Fitting a nanobody to the gene 1.2 protein of phage T3

A surface that mixes oily and charged side chains poses a double problem: a binder must cover the nonpolar groups without leaving the polar ones stripped of water and unpaired. The gene 1.2 protein of Enterobacteria phage T3 presented such a surface, spread across strands, loops and a helix.

The target sequence was: MMMGRIYSGNLNDYKDAVARLQEDHDVTVKMESFSYENPAKMCRSCGEVLSVFTRSGHLVASRTFEHSDSDVQINAQTAWLRKVHSELKHWK

The starting nanobody (VHH) was: QVQLVESGGGLVQAGGSLRLSCAASGFTAPITLMAWFRRAPGKEREFVAAILISVVRLFYTDSVKGRFTISRDHAKNTVSLQMNSLRPEDTAVYYCAAMTEDSESTLFIPADYWGQGTRVTVSA

Structure prediction before any mutation:
């Protein structure tokens, strides 16, 4: 299989990781885009911030993910969400 | 050698303002997130505000939105919390917290690094 291809399975893994985290630990996952201009260019650092909040609105975890090949980015986001899920399991 | 040192707490009348500062020193890995938490008498520690360092994304708990502003001084590895329109219910010990790139935990609570706290008292 050629490297760099985007498969629907990778997106499904991401969606599952979000859903399990939200359902199992009663939290909300929020994704927000970011970008800022480099003085020499229009956009130098673009990506998404993933944040996890309790039902009462307290920030539990947050991390930035710079844009890259879609496959690389979504796998990194999925891995991070699974790690948050695992750590919250032991938190209780 | 890793330290987070809060300053700027004190006694203030309701409606007044205070500015808290948190100075970070001794960190060998880059700080990725800094935050303020507070603990009111008889209550658990609660989140107040946070800043993601690399993208300057700000987070606030609902009760402080519009009144508190978190900001960072890039040159000094210092984070501040400007607290305006203070209310008696803002009375608490305020703690600075930080996460670094090499943190083994992804969770902010408990954060890897905490300051000793600075007391804020808001009188009616």
């Amino acid at each position: 299989m050629m490297m760099g291809r985007i498969y629907s399975g990778n997106l499904n893994d991401y969606k599952d990781a979000v859903a399990r985290l939200q359902e199992d630990h009663d939290v909300t996952v929020k994704m927000e885009s970011f970008s800022y201009e480099n003085p020499a260019k229009m956009c130098r650092s673009c990506g998404e911030v993933l944040s996890v909040f309790t039902r009462s609105g307290h920030l539990v975890a947050s991390r930035t993910f710079e844009h890259s090949d879609s496959d690389v980015q979504i796998n990194a986001q999925t891995a991070w969400l699974r790690k948050v899920h695992s750590e919250l399991k032991h938190w209780k | 050698q890793v330290q987070l040192v809060e300053s700027g707490g004190g006694l203030v009348q309701a409606g007044g303002s205070l500015r808290l500062s948190c100075a970070a020193s001794g960190f060998t890995a880059p700080i990725t997130l800094m935050a303020w938490f507070r603990r009111a008498p008889g209550k658990e520690r609660e989140f107040v505000a946070a800043i993601l360092i690399s993208v300057v994304r700000l987070f606030y708990t609902d009760s402080v939105k519009g009144r508190f502003t978190i900001s960072r001084d890039h040159a000094k590895n210092t984070v501040s919390l400007q607290m305006n329109s203070l209310r008696p219910e803002d009375t608490a010990v305020y703690y600075c917290a930080a996460m670094t790139e090499d943190s083994e935990s992804t969770l902010f609570i408990p954060a890897d690094y905490w300051g000793q706290g600075t007391r804020v008292t808001v009188s009616a």

All structures, and the binding outcomes drawn from them, were computed rather than measured. Residues were numbered sequentially along each chain, not by an antibody scheme. Every swap was made in the binder, and each candidate was compared with its parent sequence, the best design up to that point.

The first swap, I109W in CDR3, left the predicted association with the target about the same. The starting design could not be placed reliably on the target, whereas W109 was modelled against target W91, with a backbone hydrogen bond to it. These contacts brought no clear advantage, and the swap was not kept.

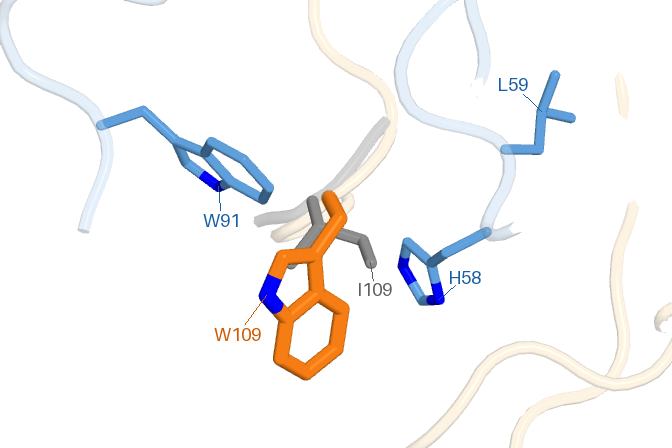
I109W near target H58, L59 and W91, with the old side chain in gray, the new one in orange and target residues in blue. Throughout, dashed lines are the polar contacts of just the one model drawn; the text counts only contacts that most of the models share.

The affinity of the L107N candidate was estimated to be lower than that of the parent sequence. A polar amide in place of this CDR3 leucine may have removed useful nonpolar surface, but neither design had a dependable binding geometry to show it. Leucine stayed.

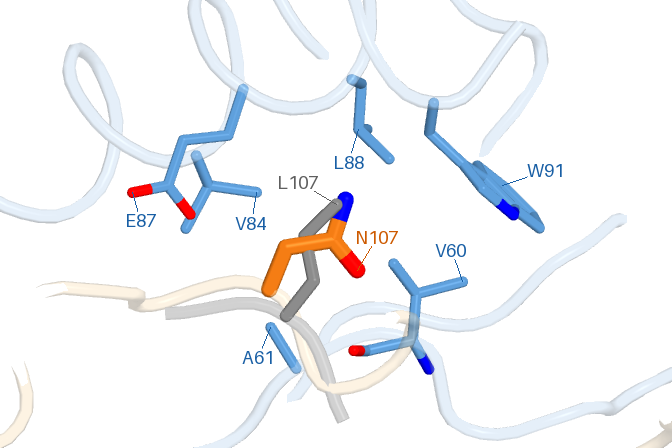
L107N with target V60, A61, V84, E87, L88 and W91.

For I109A, the computed binding outlook was neutral. Trimming the side chain to a methyl group left the binder's placement uncertain, so there were no contacts to compare, and the parent sequence stood.

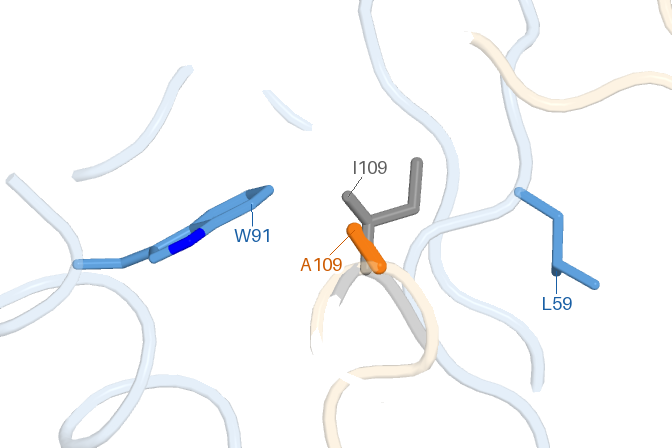
I109A with target L59 and W91.

R57I, in CDR2, was predicted to make a poorer binder. It exchanged a long, positively charged side chain for a branched hydrocarbon. Lost charge or reach could have been responsible, though neither complex was modelled securely enough to tell. Arginine was retained.

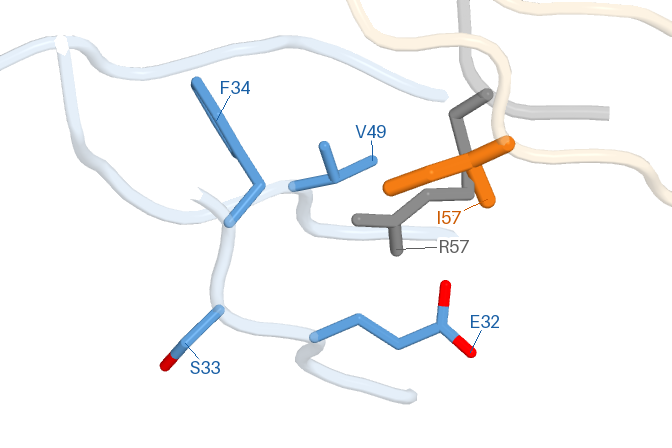
R57I with target E32, S33, F34 and V49.

The model indicated that L52Q, also in CDR2, weakened the interface. Again no trustworthy contacts were available. Glutamine is costlier to bury than leucine unless its amide finds partners, which offered a tentative explanation. The swap was discarded.

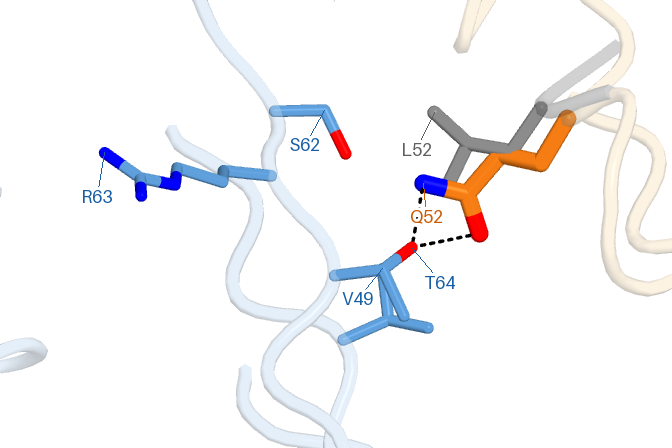
L52Q with target V49, S62, R63 and T64.

Together, V55P and F108V greatly strengthened the predicted association. Where the parent sequence had no settled placement, P55 in CDR2 now rested on target F34, V49 and T64. V108 in CDR3 lay against target L59 and V60 and made a backbone-to-backbone hydrogen bond with the latter. Proline restricts a loop's shape, and valine favors the extended backbone suited to pairing with a strand. Either effect could have helped, but neither swap was tested alone. This candidate became the parent sequence.

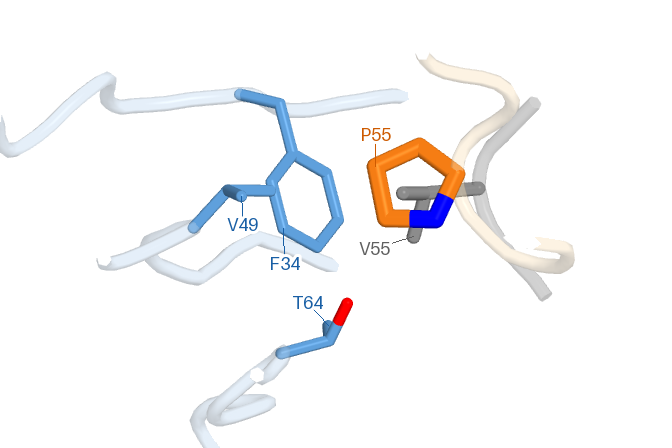
V55P with target F34, V49 and T64.

The estimated affinity of T106P was close to that of the new parent sequence. Both threonine and proline at this CDR3 position nestled against W80, K83, V84 and E87 of the target helix. Hydrogen bonds to target E87 disappeared from binder positions 105, 106 and 107, while binder F59 gained contact with target S62. Packing may therefore have mattered more here than those bonds. Threonine was kept.

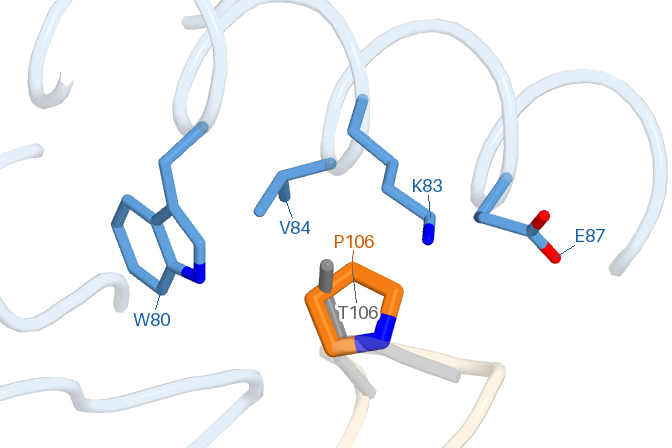
T106P with target W80, K83, V84 and E87.

The predicted binding outlook for I109F was favorable. Phenylalanine leaned on target W91, as isoleucine had, and binder L107 lost its backbone hydrogen bond to target E87. An aromatic ring can fit well against tryptophan, but the contacts themselves did not explain the gain. F109 was carried forward.

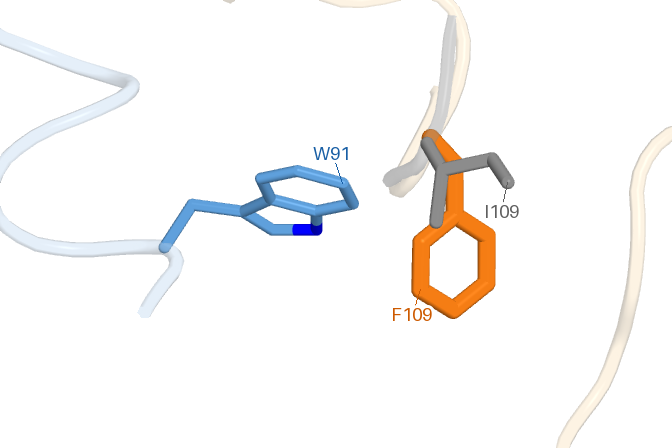
I109F with target W91.

Against this parent sequence, F109A was predicted to leave binding essentially unchanged. Alanine still reached target W91, binder P110 settled against the same ring, and binder S54 gained a hydrogen bond to target Y36, although framework residue F47 of the binder parted from target H58. These adjustments may have compensated for the missing phenyl ring, which appeared dispensable. F109 nevertheless remained.

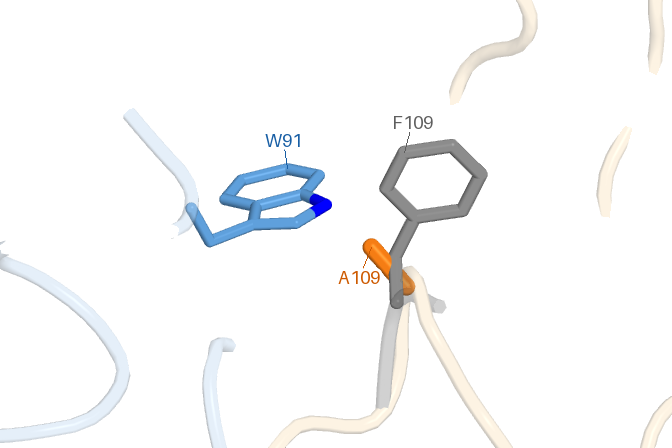
F109A with target W91.

In the model, S54N left the interface about as strong as before. Asparagine preserved this CDR2 position's backbone hydrogen bond to target T64 and added a hydrogen bond to target E66, but binder F109 lost contact with target W91. Gain and loss may have cancelled, and serine stayed.

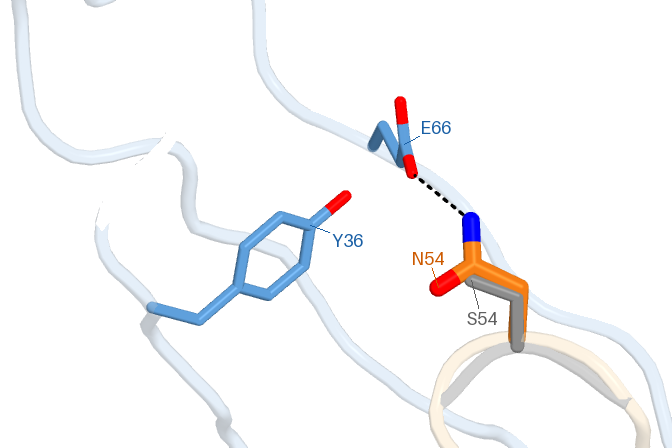
S54N with target Y36 and E66.

F59M, in CDR2, did not appreciably alter the computed association. Methionine covered target F53 and L59 just as phenylalanine had, suggesting that a flexible nonpolar chain could serve this patch. Binder S54 gained a hydrogen bond to target Y36, while binder R57 lost its packing against target E32 and binder T61 its hydrogen bond to target H58. The swap was not adopted.

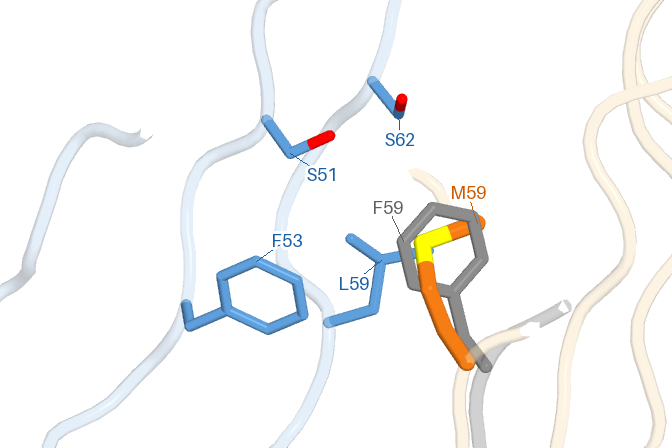
F59M with target S51, F53, L59 and S62.

The candidate combining F59I and P110W had an estimated affinity near that of the parent sequence. Isoleucine touched target L59 but no longer F53, whereas tryptophan in CDR3 pressed against target W91, which proline had only grazed. Binder L52 shifted from target V49 to S62, and binder F47 and R57 lost their packing with target H58 and E32, respectively. One swap might have masked the other, and neither was kept.

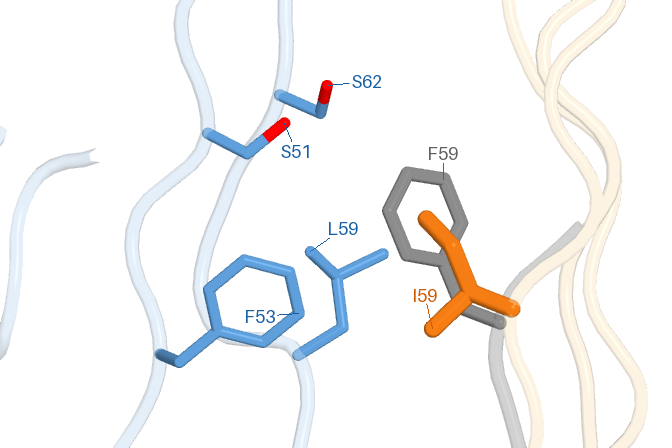
F59I with target S51, F53, L59 and S62.

For P110A, the modelled binding outlook was positive. Alanine turned proline's glancing contact with target W91 into fuller packing, and binder F109 now reached target L88, though binder L107 lost touch with W91. Removing proline's backbone constraint plausibly let CDR3 sit better along the helix. A110 entered the parent sequence.

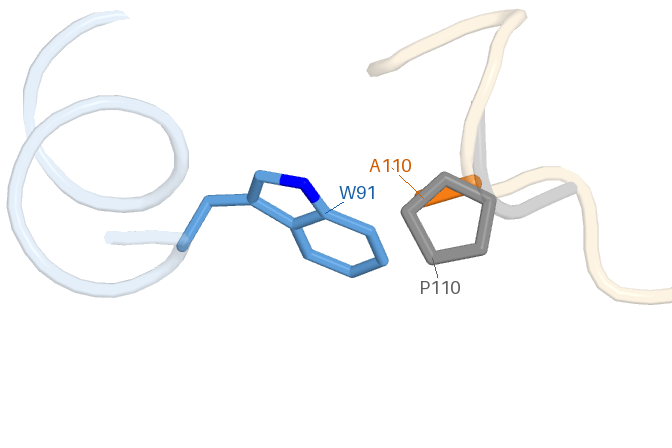
P110A with target W91.

S105H was expected to make a poorer binder than the parent sequence. The CDR3 serine had formed a hydrogen bond with target E87, which histidine merely brushed. Binder R57 and F109 also lost packing against target E32 and L88, respectively. A new contact between binder F59 and target S62 and a backbone hydrogen bond from binder L107 to target E87 apparently did not compensate. The rigid ring may have fitted badly, and serine was retained.

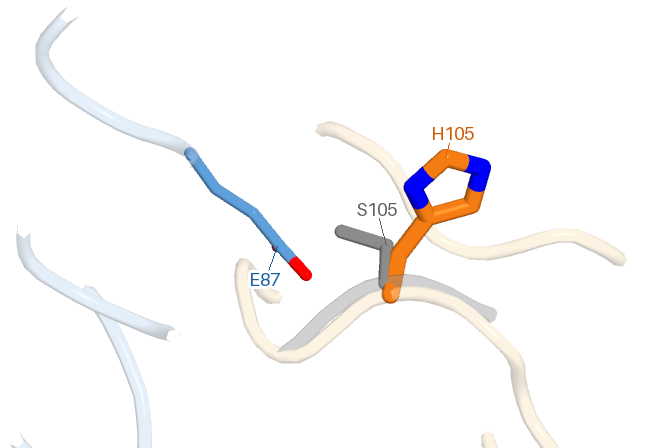
S105H with target E87.

According to the model, S54I with R57K preserved the strength of the interface. Isoleucine kept the backbone hydrogen bond to target T64 and replaced serine's hydrogen bond to target Y36 with packing. Lysine kept the salt bridge to target E32, though not arginine's packing against it. Either positive side chain thus seemed able to partner that carboxylate. The parent sequence stood.

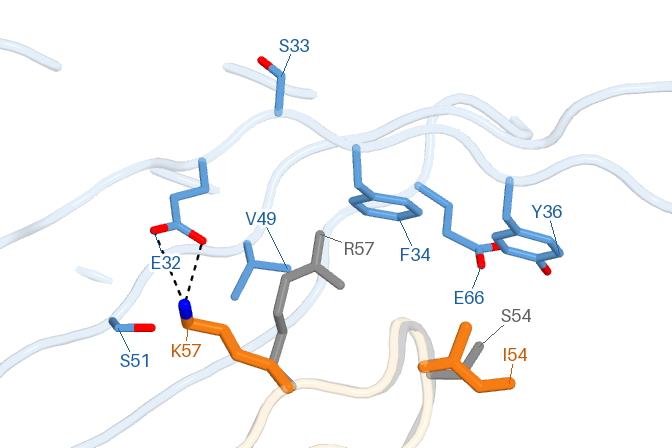
R57K and S54I with target E32, S33, F34, Y36, V49, S51 and E66.

Relative to the parent sequence, F109P made little difference to the predicted association. Proline held on to target W91 but not L88, and binder L107 regained contact with W91. As with alanine at this position, a neighbor may have covered for the smaller side chain. Phenylalanine stayed.

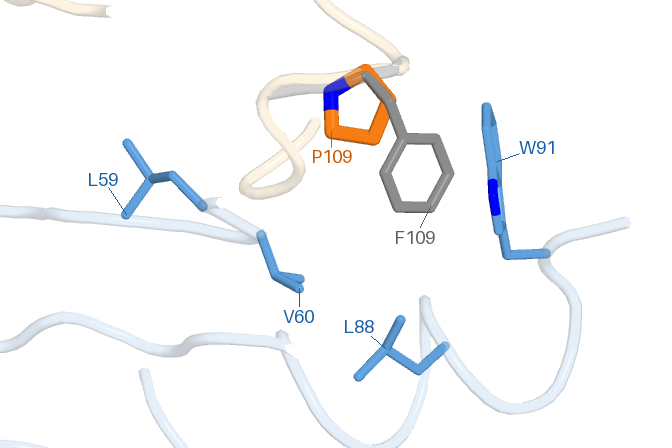
F109P with target L59, V60, L88 and W91.

With R57W and A110W together, the estimated affinity fell below that of the parent sequence. W57 traded the salt bridge with target E32 for a hydrogen bond and spread onto target F34 and V49, while W110 touched target E87 as well as W91. Binder L52 and F59 also gained contacts. However, binder S54 lost its backbone hydrogen bond to target T64, and binder P55 and F109 separated from target V49 and L88, respectively. Lost charge or added bulk could have been responsible, and neither swap could be blamed alone. Both were dropped.

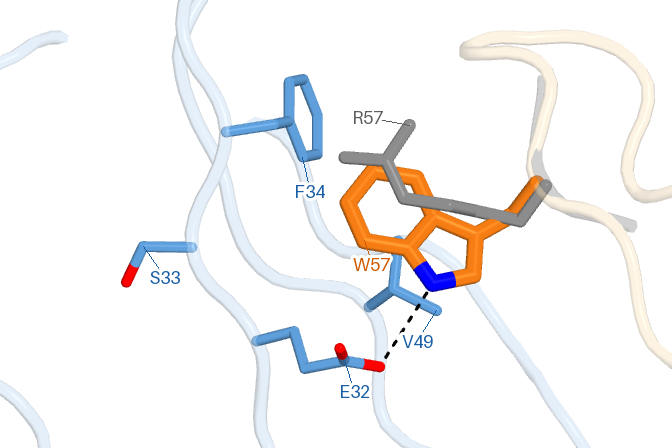
R57W with target E32, S33, F34 and V49.

The computed binding outlook for E104W with S105K was neutral. Tryptophan retained glutamate's hydrogen bond to target K83, which ran through the CDR3 backbone. Lysine gave up serine's hydrogen bond to target E87 and only skimmed K83 and E87. Binder L107 gained a backbone hydrogen bond to target E87, and binder V108 lost contact with target L59. The serine bond thus seemed expendable here, so its loss alone probably did not explain the histidine result. Neither swap was kept.

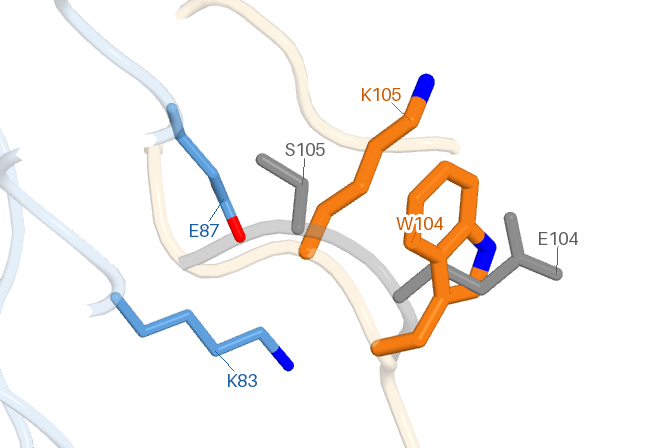
E104W and S105K with target K83 and E87.

The best design overall carried V55P, F108V, I109F and P110A. Its interface was modelled with confidence, and it was predicted to bind far better than the start.

Its sequence was: QVQLVESGGGLVQAGGSLRLSCAASGFTAPITLMAWFRRAPGKEREFVAAILISPVRLFYTDSVKGRFTISRDHAKNTVSLQMNSLRPEDTAVYYCAAMTEDSESTLVFAADYWGQGTRVTVSA

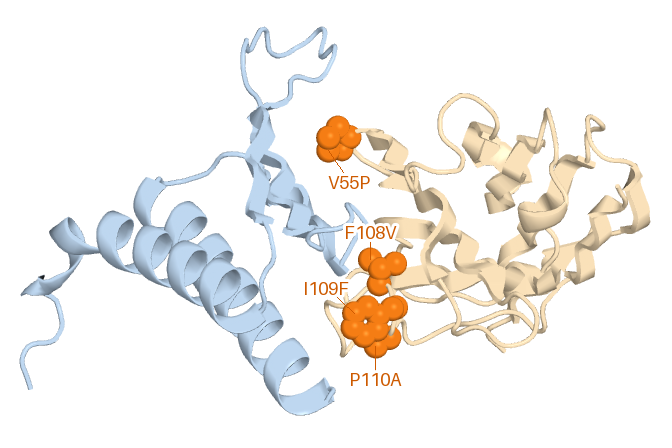
The whole final complex, with the target in pale blue, the binder in pale orange and side chains that differ from the start as orange spheres.

The predictions favored a binder that covered the target's strands and adjoining loops with nonpolar side chains. The largest gain came from a pair: proline at binder position 55, against target F34, V49 and T64, and valine at 108, backbone-bonded to target V60. Around them, the favored design placed leucine at 52 against target V49, phenylalanine or methionine at 59 against target F53 and L59, and a positive charge at 57 opposite target E32. The binder's framework residues F47 and T61 met target H58.

Along the helix, the predictions favored serine at binder position 105 beside target E87, compact threonine or proline at 106, leucine at 107 against target L88, and alanine over proline at 110 against target W91. Phenylalanine outranked isoleucine at 109, although alanine and proline later did about as well. They argued against polar amides at 52 and 107, isoleucine at 57, histidine at 105, and tryptophans at 57 and 110 together.